The binder, an antibody Fv, covered a largely helical patch on the Tail Collar domain protein from Pseudomonadota, along with neighboring loops, where methionine, leucine and tyrosine side chains lay among polar groups. All structures and binding effects described here were computed, and none was measured.

Target sequence: MDPILGMIALFSFPFQMEGWAPCDGRLLPIMQYQALYSLMGTTYGGDGQSTFGIPKMAAPAQGMSYQIALNGVYPQRA

Starting design: VH: QVQLQQSGPELVRPGVSVKISCKGSGYTFTNYAMHWVKQSHAESLEWIGVIFTLTGRTNYNQKFKDKATMTVDISSSTAYLELARLTSEDSAIYYCARSPLTRPPMDYWGQGTLVTVSS VL: DIVMTQTPKFLLVSAGDKVTITCKASQSIGNYLTWYQQKPGQSPKLLIYYASKRHTGVPDRFTGSGYGTDFTFTISTVQAEDLAVYFCQQVSQYPYTFGGGTKVEIK

Binder residues are labelled HC (heavy chain) or LC (light chain), and all others belong to the target. Numbering is sequential along each chain rather than by an antibody scheme.

At the start, CDR-H2 lay across Tyr37 to Gly41 and reached Tyr74 and Arg77. CDR-H3 met Gln34, Ala35 and Tyr74, while the light chain covered Ile30, Met31, Gln49 and Ser50.

## Step 1: HC 52

Changing HC Phe52 to Leu in CDR-H2 gave a far poorer predicted binder. The ring had rested against Gln34, Tyr37 and Ser38, and without it the binder could not be placed reliably. Leucine probably lacked the broad, flat face to cover this part of the helix.

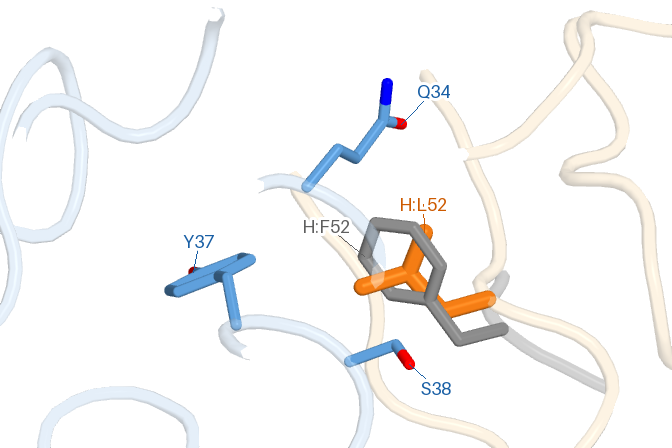
HC Phe52 to Leu beside Gln34, Tyr37 and Ser38, with the old side chain gray, the new one orange and target residues blue. The close-ups each come from a single predicted structure, whose polar contacts are dashed; the text goes by what most predictions agree on, which may be fewer bonds.

## Step 2: HC 52 and LC 92

HC Phe52 to Trp, together with LC Ser92 to Asp, ranked far worse, and the binding geometry became uncertain. Tryptophan may have been too bulky for the site. Aspartate also put a charge in CDR-L3 where serine had grazed the nonpolar Met31, so either could have been responsible.

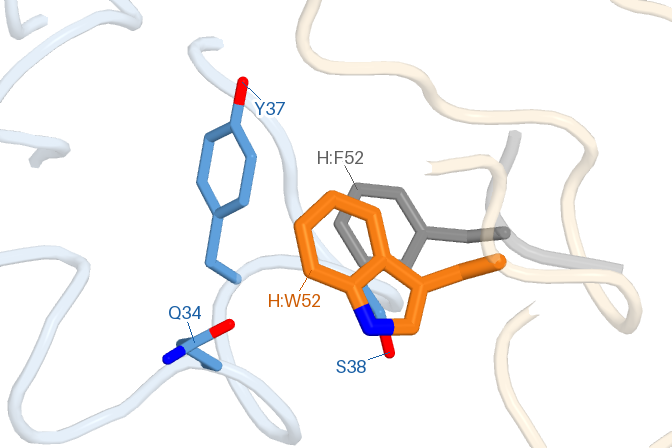
HC Phe52 to Trp beside Gln34, Tyr37 and Ser38.

## Step 3: HC 103 and LC 94

HC Arg103 to Lys with LC Tyr94 to Glu brought a large predicted loss, leaving no dependable model of the complex. The arginine, in CDR-H3, had only brushed Gln34. The tyrosine had lain against Ile30 and Gln49, with a backbone hydrogen bond to the latter. Trading that ring for a charge seemed the likelier cause, though it was not tested alone.

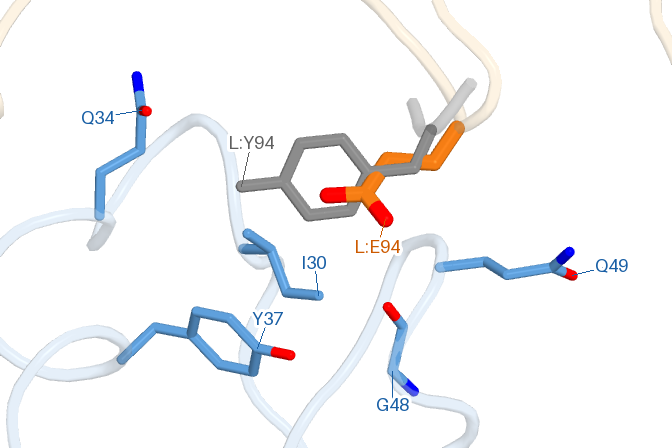
LC Tyr94 to Glu among Ile30, Gln34, Tyr37, Gly48 and Gln49.

## Step 4: HC 52 and LC 32

With HC Phe52 to Met and LC Tyr32 to Phe, predicted affinity fell sharply. The binder's position was again unresolved. The CDR-L1 substitution kept the ring that had contacted Met31, whereas flexible methionine removed the one against the helix. The latter fitted the earlier losses at HC 52, without being isolated.

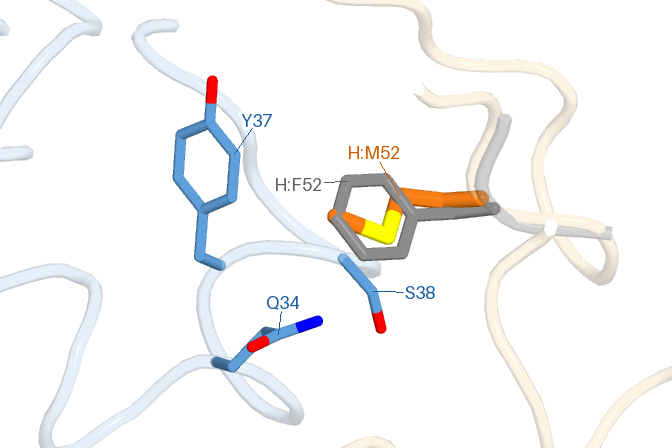
HC Phe52 to Met beside Gln34, Tyr37 and Ser38.

## Step 5: HC 57

HC Arg57 to Ile in CDR-H2 left predicted binding essentially unchanged. Isoleucine kept the contacts with Leu39, Met40 and Gly41 but gave up the hydrogen bond to the Leu39 backbone, and HC Asn59 stopped packing against Tyr37. Nonpolar contact apparently served about as well as arginine here. The starting sequence remained the best design so far.

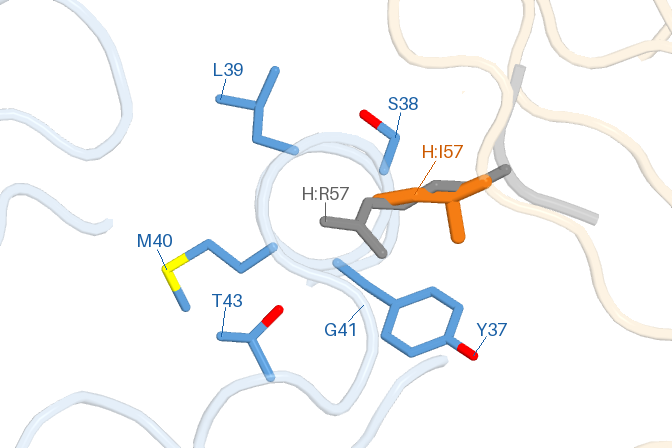
HC Arg57 to Ile beside Tyr37 to Gly41 and Thr43.

## Step 6: HC 101 and LC 92

The pairing of HC Leu101 to Gly and LC Ser92 to Ala ranked far worse and yielded no trustworthy placement. The leucine had reached from CDR-H3 to Ala35 and Tyr74. Glycine removed that side chain and could have loosened the loop, plausibly a greater disturbance than losing the serine hydroxyl near Met31.

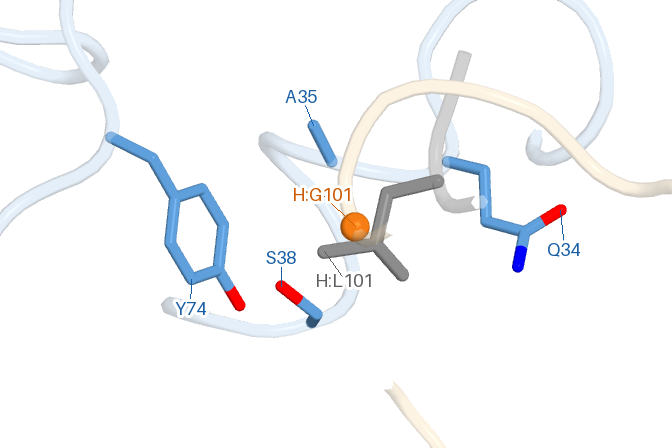
HC Leu101 to Gly beside Gln34, Ala35, Ser38 and Tyr74.

## Step 7: HC 53 and HC 57

Combining HC Thr53 to Pro with HC Arg57 to Ile produced a better predicted binder, and both were carried forward. The isoleucine repeated the contact changes of step 5, while neither residue at HC 53 held a steady target contact. Elsewhere, HC Leu54 gained contact with Gln76, LC Tyr94 met Tyr37, and HC Leu101 made a backbone hydrogen bond to Gln34. Since isoleucine alone had been neutral, the gain pointed to proline, at least in this pairing, perhaps through stiffening of CDR-H2.

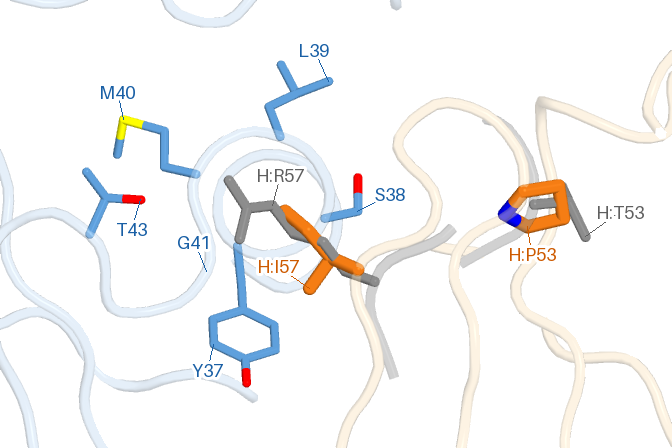
HC Arg57 to Ile and HC Thr53 to Pro, with Tyr37 to Gly41 and Thr43.

## Step 8: LC 96

Predicted binding was improved by LC Tyr96 to Phe in CDR-L3, which joined the best design so far. Tyrosine had only skimmed Gln34, whereas phenylalanine settled against Met31. Dropping the hydroxyl probably suited the ring to methionine's nonpolar side chain. A hydrogen bond from HC Asn31 to Gln76 was lost.

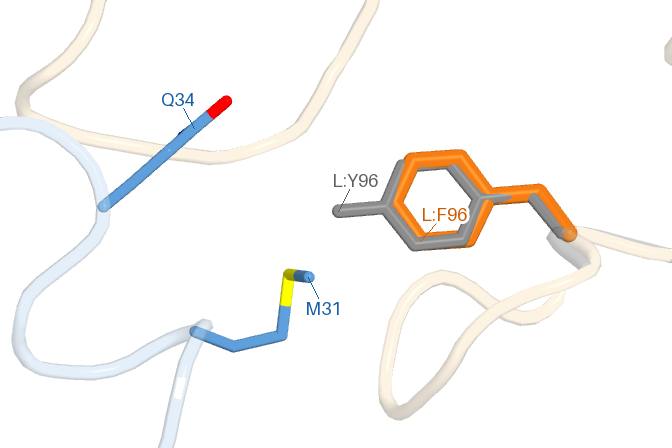
LC Tyr96 to Phe beside Met31 and Gln34.

## Step 9: HC 57 and LC 96

Reverting HC Ile57 to Arg and LC Phe96 to Tyr ranked worse. Arginine recovered its hydrogen bond to the Leu39 backbone, but both LC 96 and LC Tyr94 lost contact with Met31. Given steps 5 and 8, the poorer coverage of Met31 was the more likely explanation.

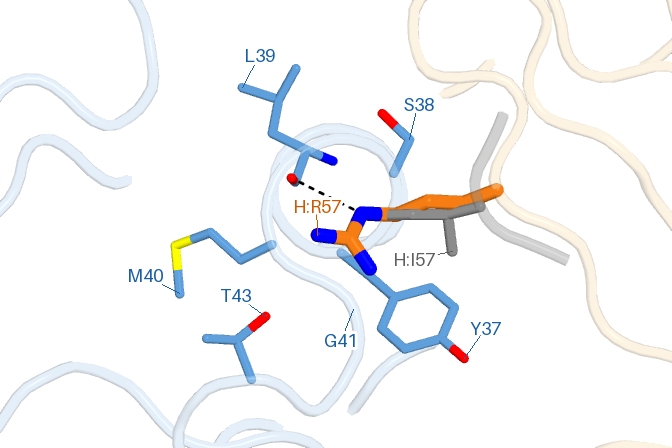
HC Ile57 to Arg beside Tyr37 to Gly41 and Thr43.

## Step 10: HC 100 and LC 32

HC Pro100 to Lys with LC Tyr32 to Ala made little difference to predicted binding, and neither was kept. Where proline had lightly touched Gln34, lysine hydrogen-bonded to it through the backbone. Alanine lost the contact with Met31, but HC Pro104 moved against that residue and HC Asn31 regained its bond to Gln76. These gains may have offset the missing ring.

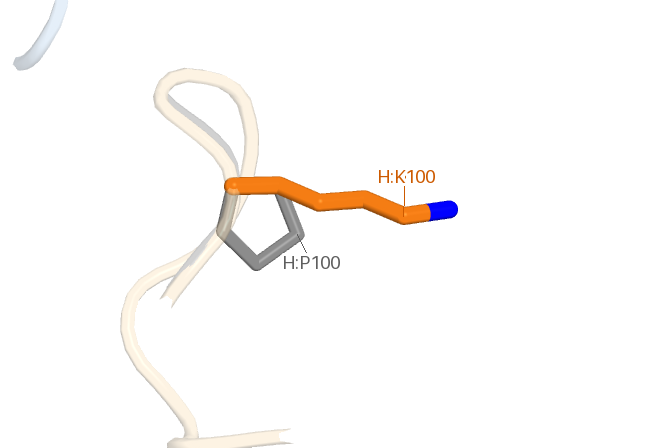
HC Pro100 to Lys, with no target residue close enough to be drawn.

## Step 11: HC 100 and HC 101

Predicted affinity dropped steeply with HC Pro100 to Leu and HC Leu101 to Tyr, and no reliable complex emerged. HC Leu101 had contacted Ala35 and Tyr74 and shared a backbone hydrogen bond with Ala35. Tyrosine may have crowded that space, although the neighboring substitution could also have reshaped CDR-H3.

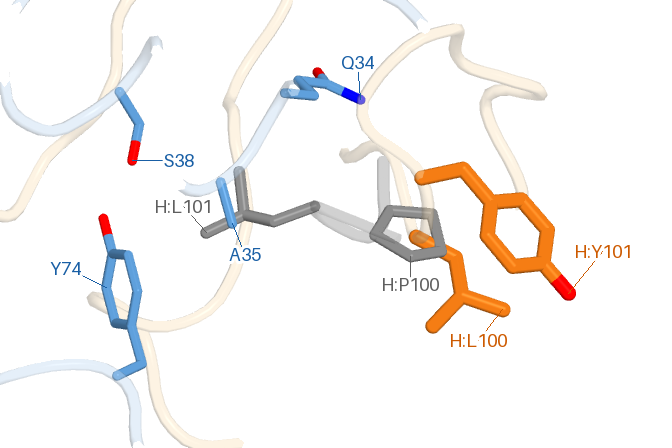
HC Leu101 to Tyr and HC Pro100 to Leu laid onto the earlier design's pose, with Gln34, Ala35, Ser38 and Tyr74.

## Step 12: HC 104

HC Pro104 to Ala in CDR-H3 gave a poorer predicted binder. Proline's glancing contacts with Met31 and Gln34 disappeared, though the bond from HC Asn31 to Gln76 returned. With so little contact at stake, the proline may have mattered mainly for loop shape.

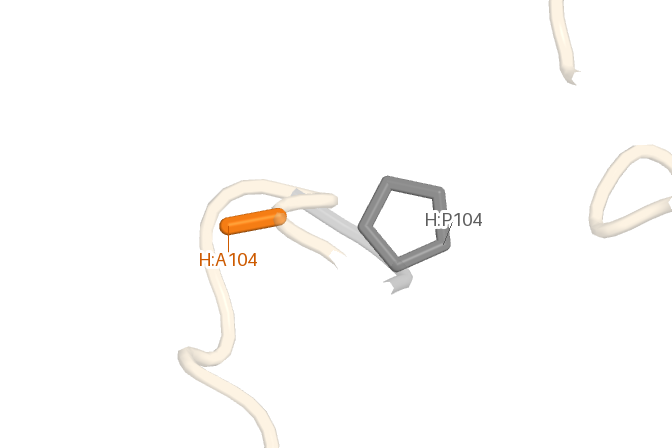
HC Pro104 to Ala, with the old binder laid onto the new pose and no target residue close enough to be drawn.

## Step 13: HC 54

Predicted binding was reduced by HC Leu54 to Ile in CDR-H2. Both side chains contacted Tyr74 and Arg77, and the backbone hydrogen bond to Arg77 survived. Isoleucine lost Pro75 but picked up Leu39 and Gln76, so the contacts did not clearly explain the loss. Branching nearer the backbone may have fitted less comfortably.

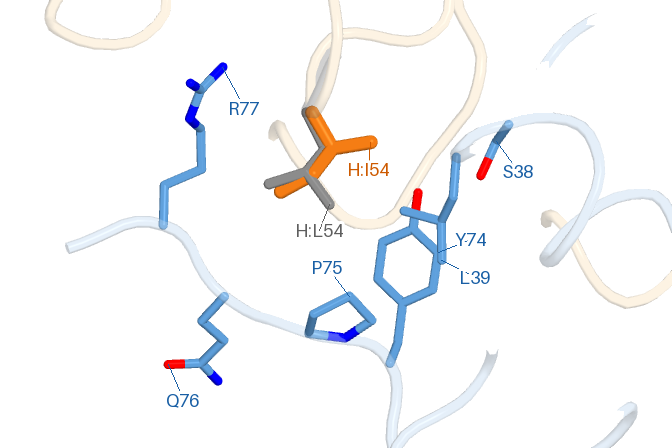
HC Leu54 to Ile among Ser38, Leu39 and Tyr74 to Arg77.

## Step 14: LC 95

A large predicted loss followed LC Pro95 to Leu, and the binder's orientation became doubtful. The proline had made only marginal contact with Gln49. Proline here commonly shapes CDR-L3, so its removal probably disturbed the flanking LC Tyr94 and LC Phe96.

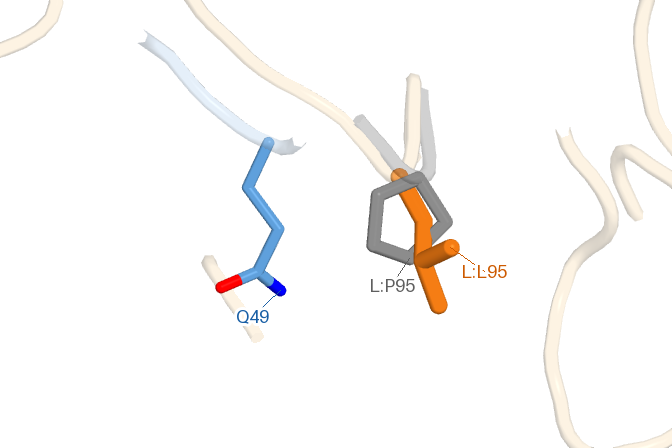
LC Pro95 to Leu laid onto the earlier design's pose, near Gln49.

## Step 15: HC 33 and HC 55

HC Ala33 to Leu with HC Thr55 to Ser ranked far worse. In CDR-H1, leucine pressed against Gln34, which alanine had scarcely reached, while HC Phe52 lost its own contact with Gln34. Serine kept the hydrogen bond to the Ser38 backbone but, lacking threonine's methyl group, lost Leu39. Crowding, lost packing or both could have caused the fall.

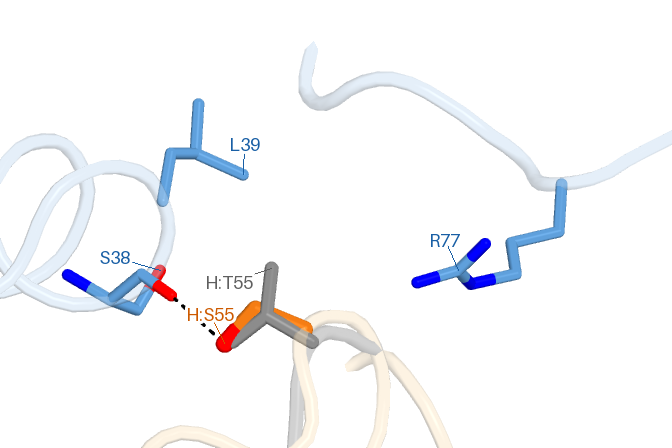
HC Thr55 to Ser beside Ser38, Leu39 and Arg77.

## Step 16: HC 105 and LC 94

HC Pro105 to Met with LC Tyr94 to Phe brought a predicted gain, and both were kept. Like tyrosine, phenylalanine contacted Ile30, Met31 and Tyr37 and shared a backbone hydrogen bond with Gln49. Neither residue at HC 105, in CDR-H3, steadily touched the target. The contacts therefore did not explain the gain, and neither substitution could be credited alone.

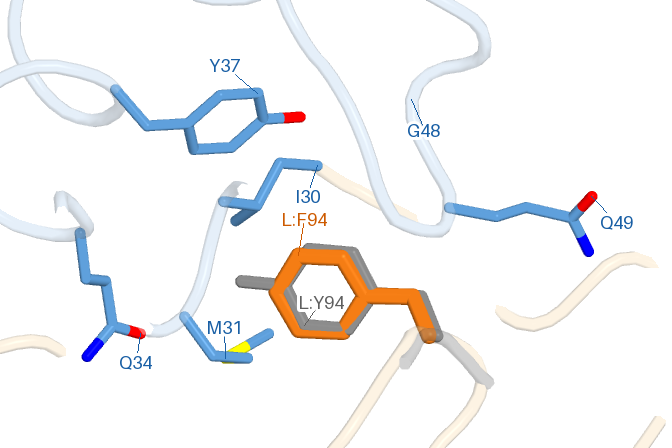
LC Tyr94 to Phe among Ile30, Met31, Gln34, Tyr37, Gly48 and Gln49.

## What this target wants from a binder

The design from step 16 was the best overall, a far better predicted binder than the start, with a confidently modelled interface. It carried HC Pro53, HC Ile57, HC Met105, LC Phe94 and LC Phe96.

Final design: VH: QVQLQQSGPELVRPGVSVKISCKGSGYTFTNYAMHWVKQSHAESLEWIGVIFPLTGITNYNQKFKDKATMTVDISSSTAYLELARLTSEDSAIYYCARSPLTRPMMDYWGQGTLVTVSS VL: DIVMTQTPKFLLVSAGDKVTITCKASQSIGNYLTWYQQKPGQSPKLLIYYASKRHTGVPDRFTGSGYGTDFTFTISTVQAEDLAVYFCQQVSQFPFTFGGGTKVEIK

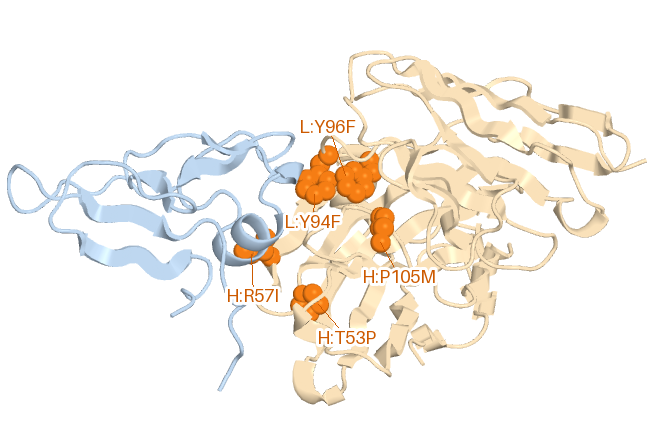
The whole final complex, with the target pale blue, the binder pale orange and side chains that differ from the start as orange spheres.

The predictions favored phenylalanine at HC 52 against Gln34, Tyr37 and Ser38, and leucines at HC 54 and HC 101 against Tyr74. Around Met31 they favored nonpolar rings, with phenylalanine at LC 96 and an aromatic residue at LC 94. HC 57 accepted isoleucine or arginine. Hydrogen bonds from HC Thr55 to the Ser38 backbone, and from HC Asn59 to Tyr37 and the Gly48 backbone, supported the modelled interface. Prolines at HC 53, HC 104 and LC 95 were preferred, probably for loop shape.

The predictions argued against replacing HC Phe52 or LC Pro95, or using isoleucine at HC 54. On the weaker evidence of paired substitutions, they also disfavored resizing HC Leu101, placing acidic residues at LC 92 or LC 94, and enlarging HC Ala33 while trimming HC Thr55.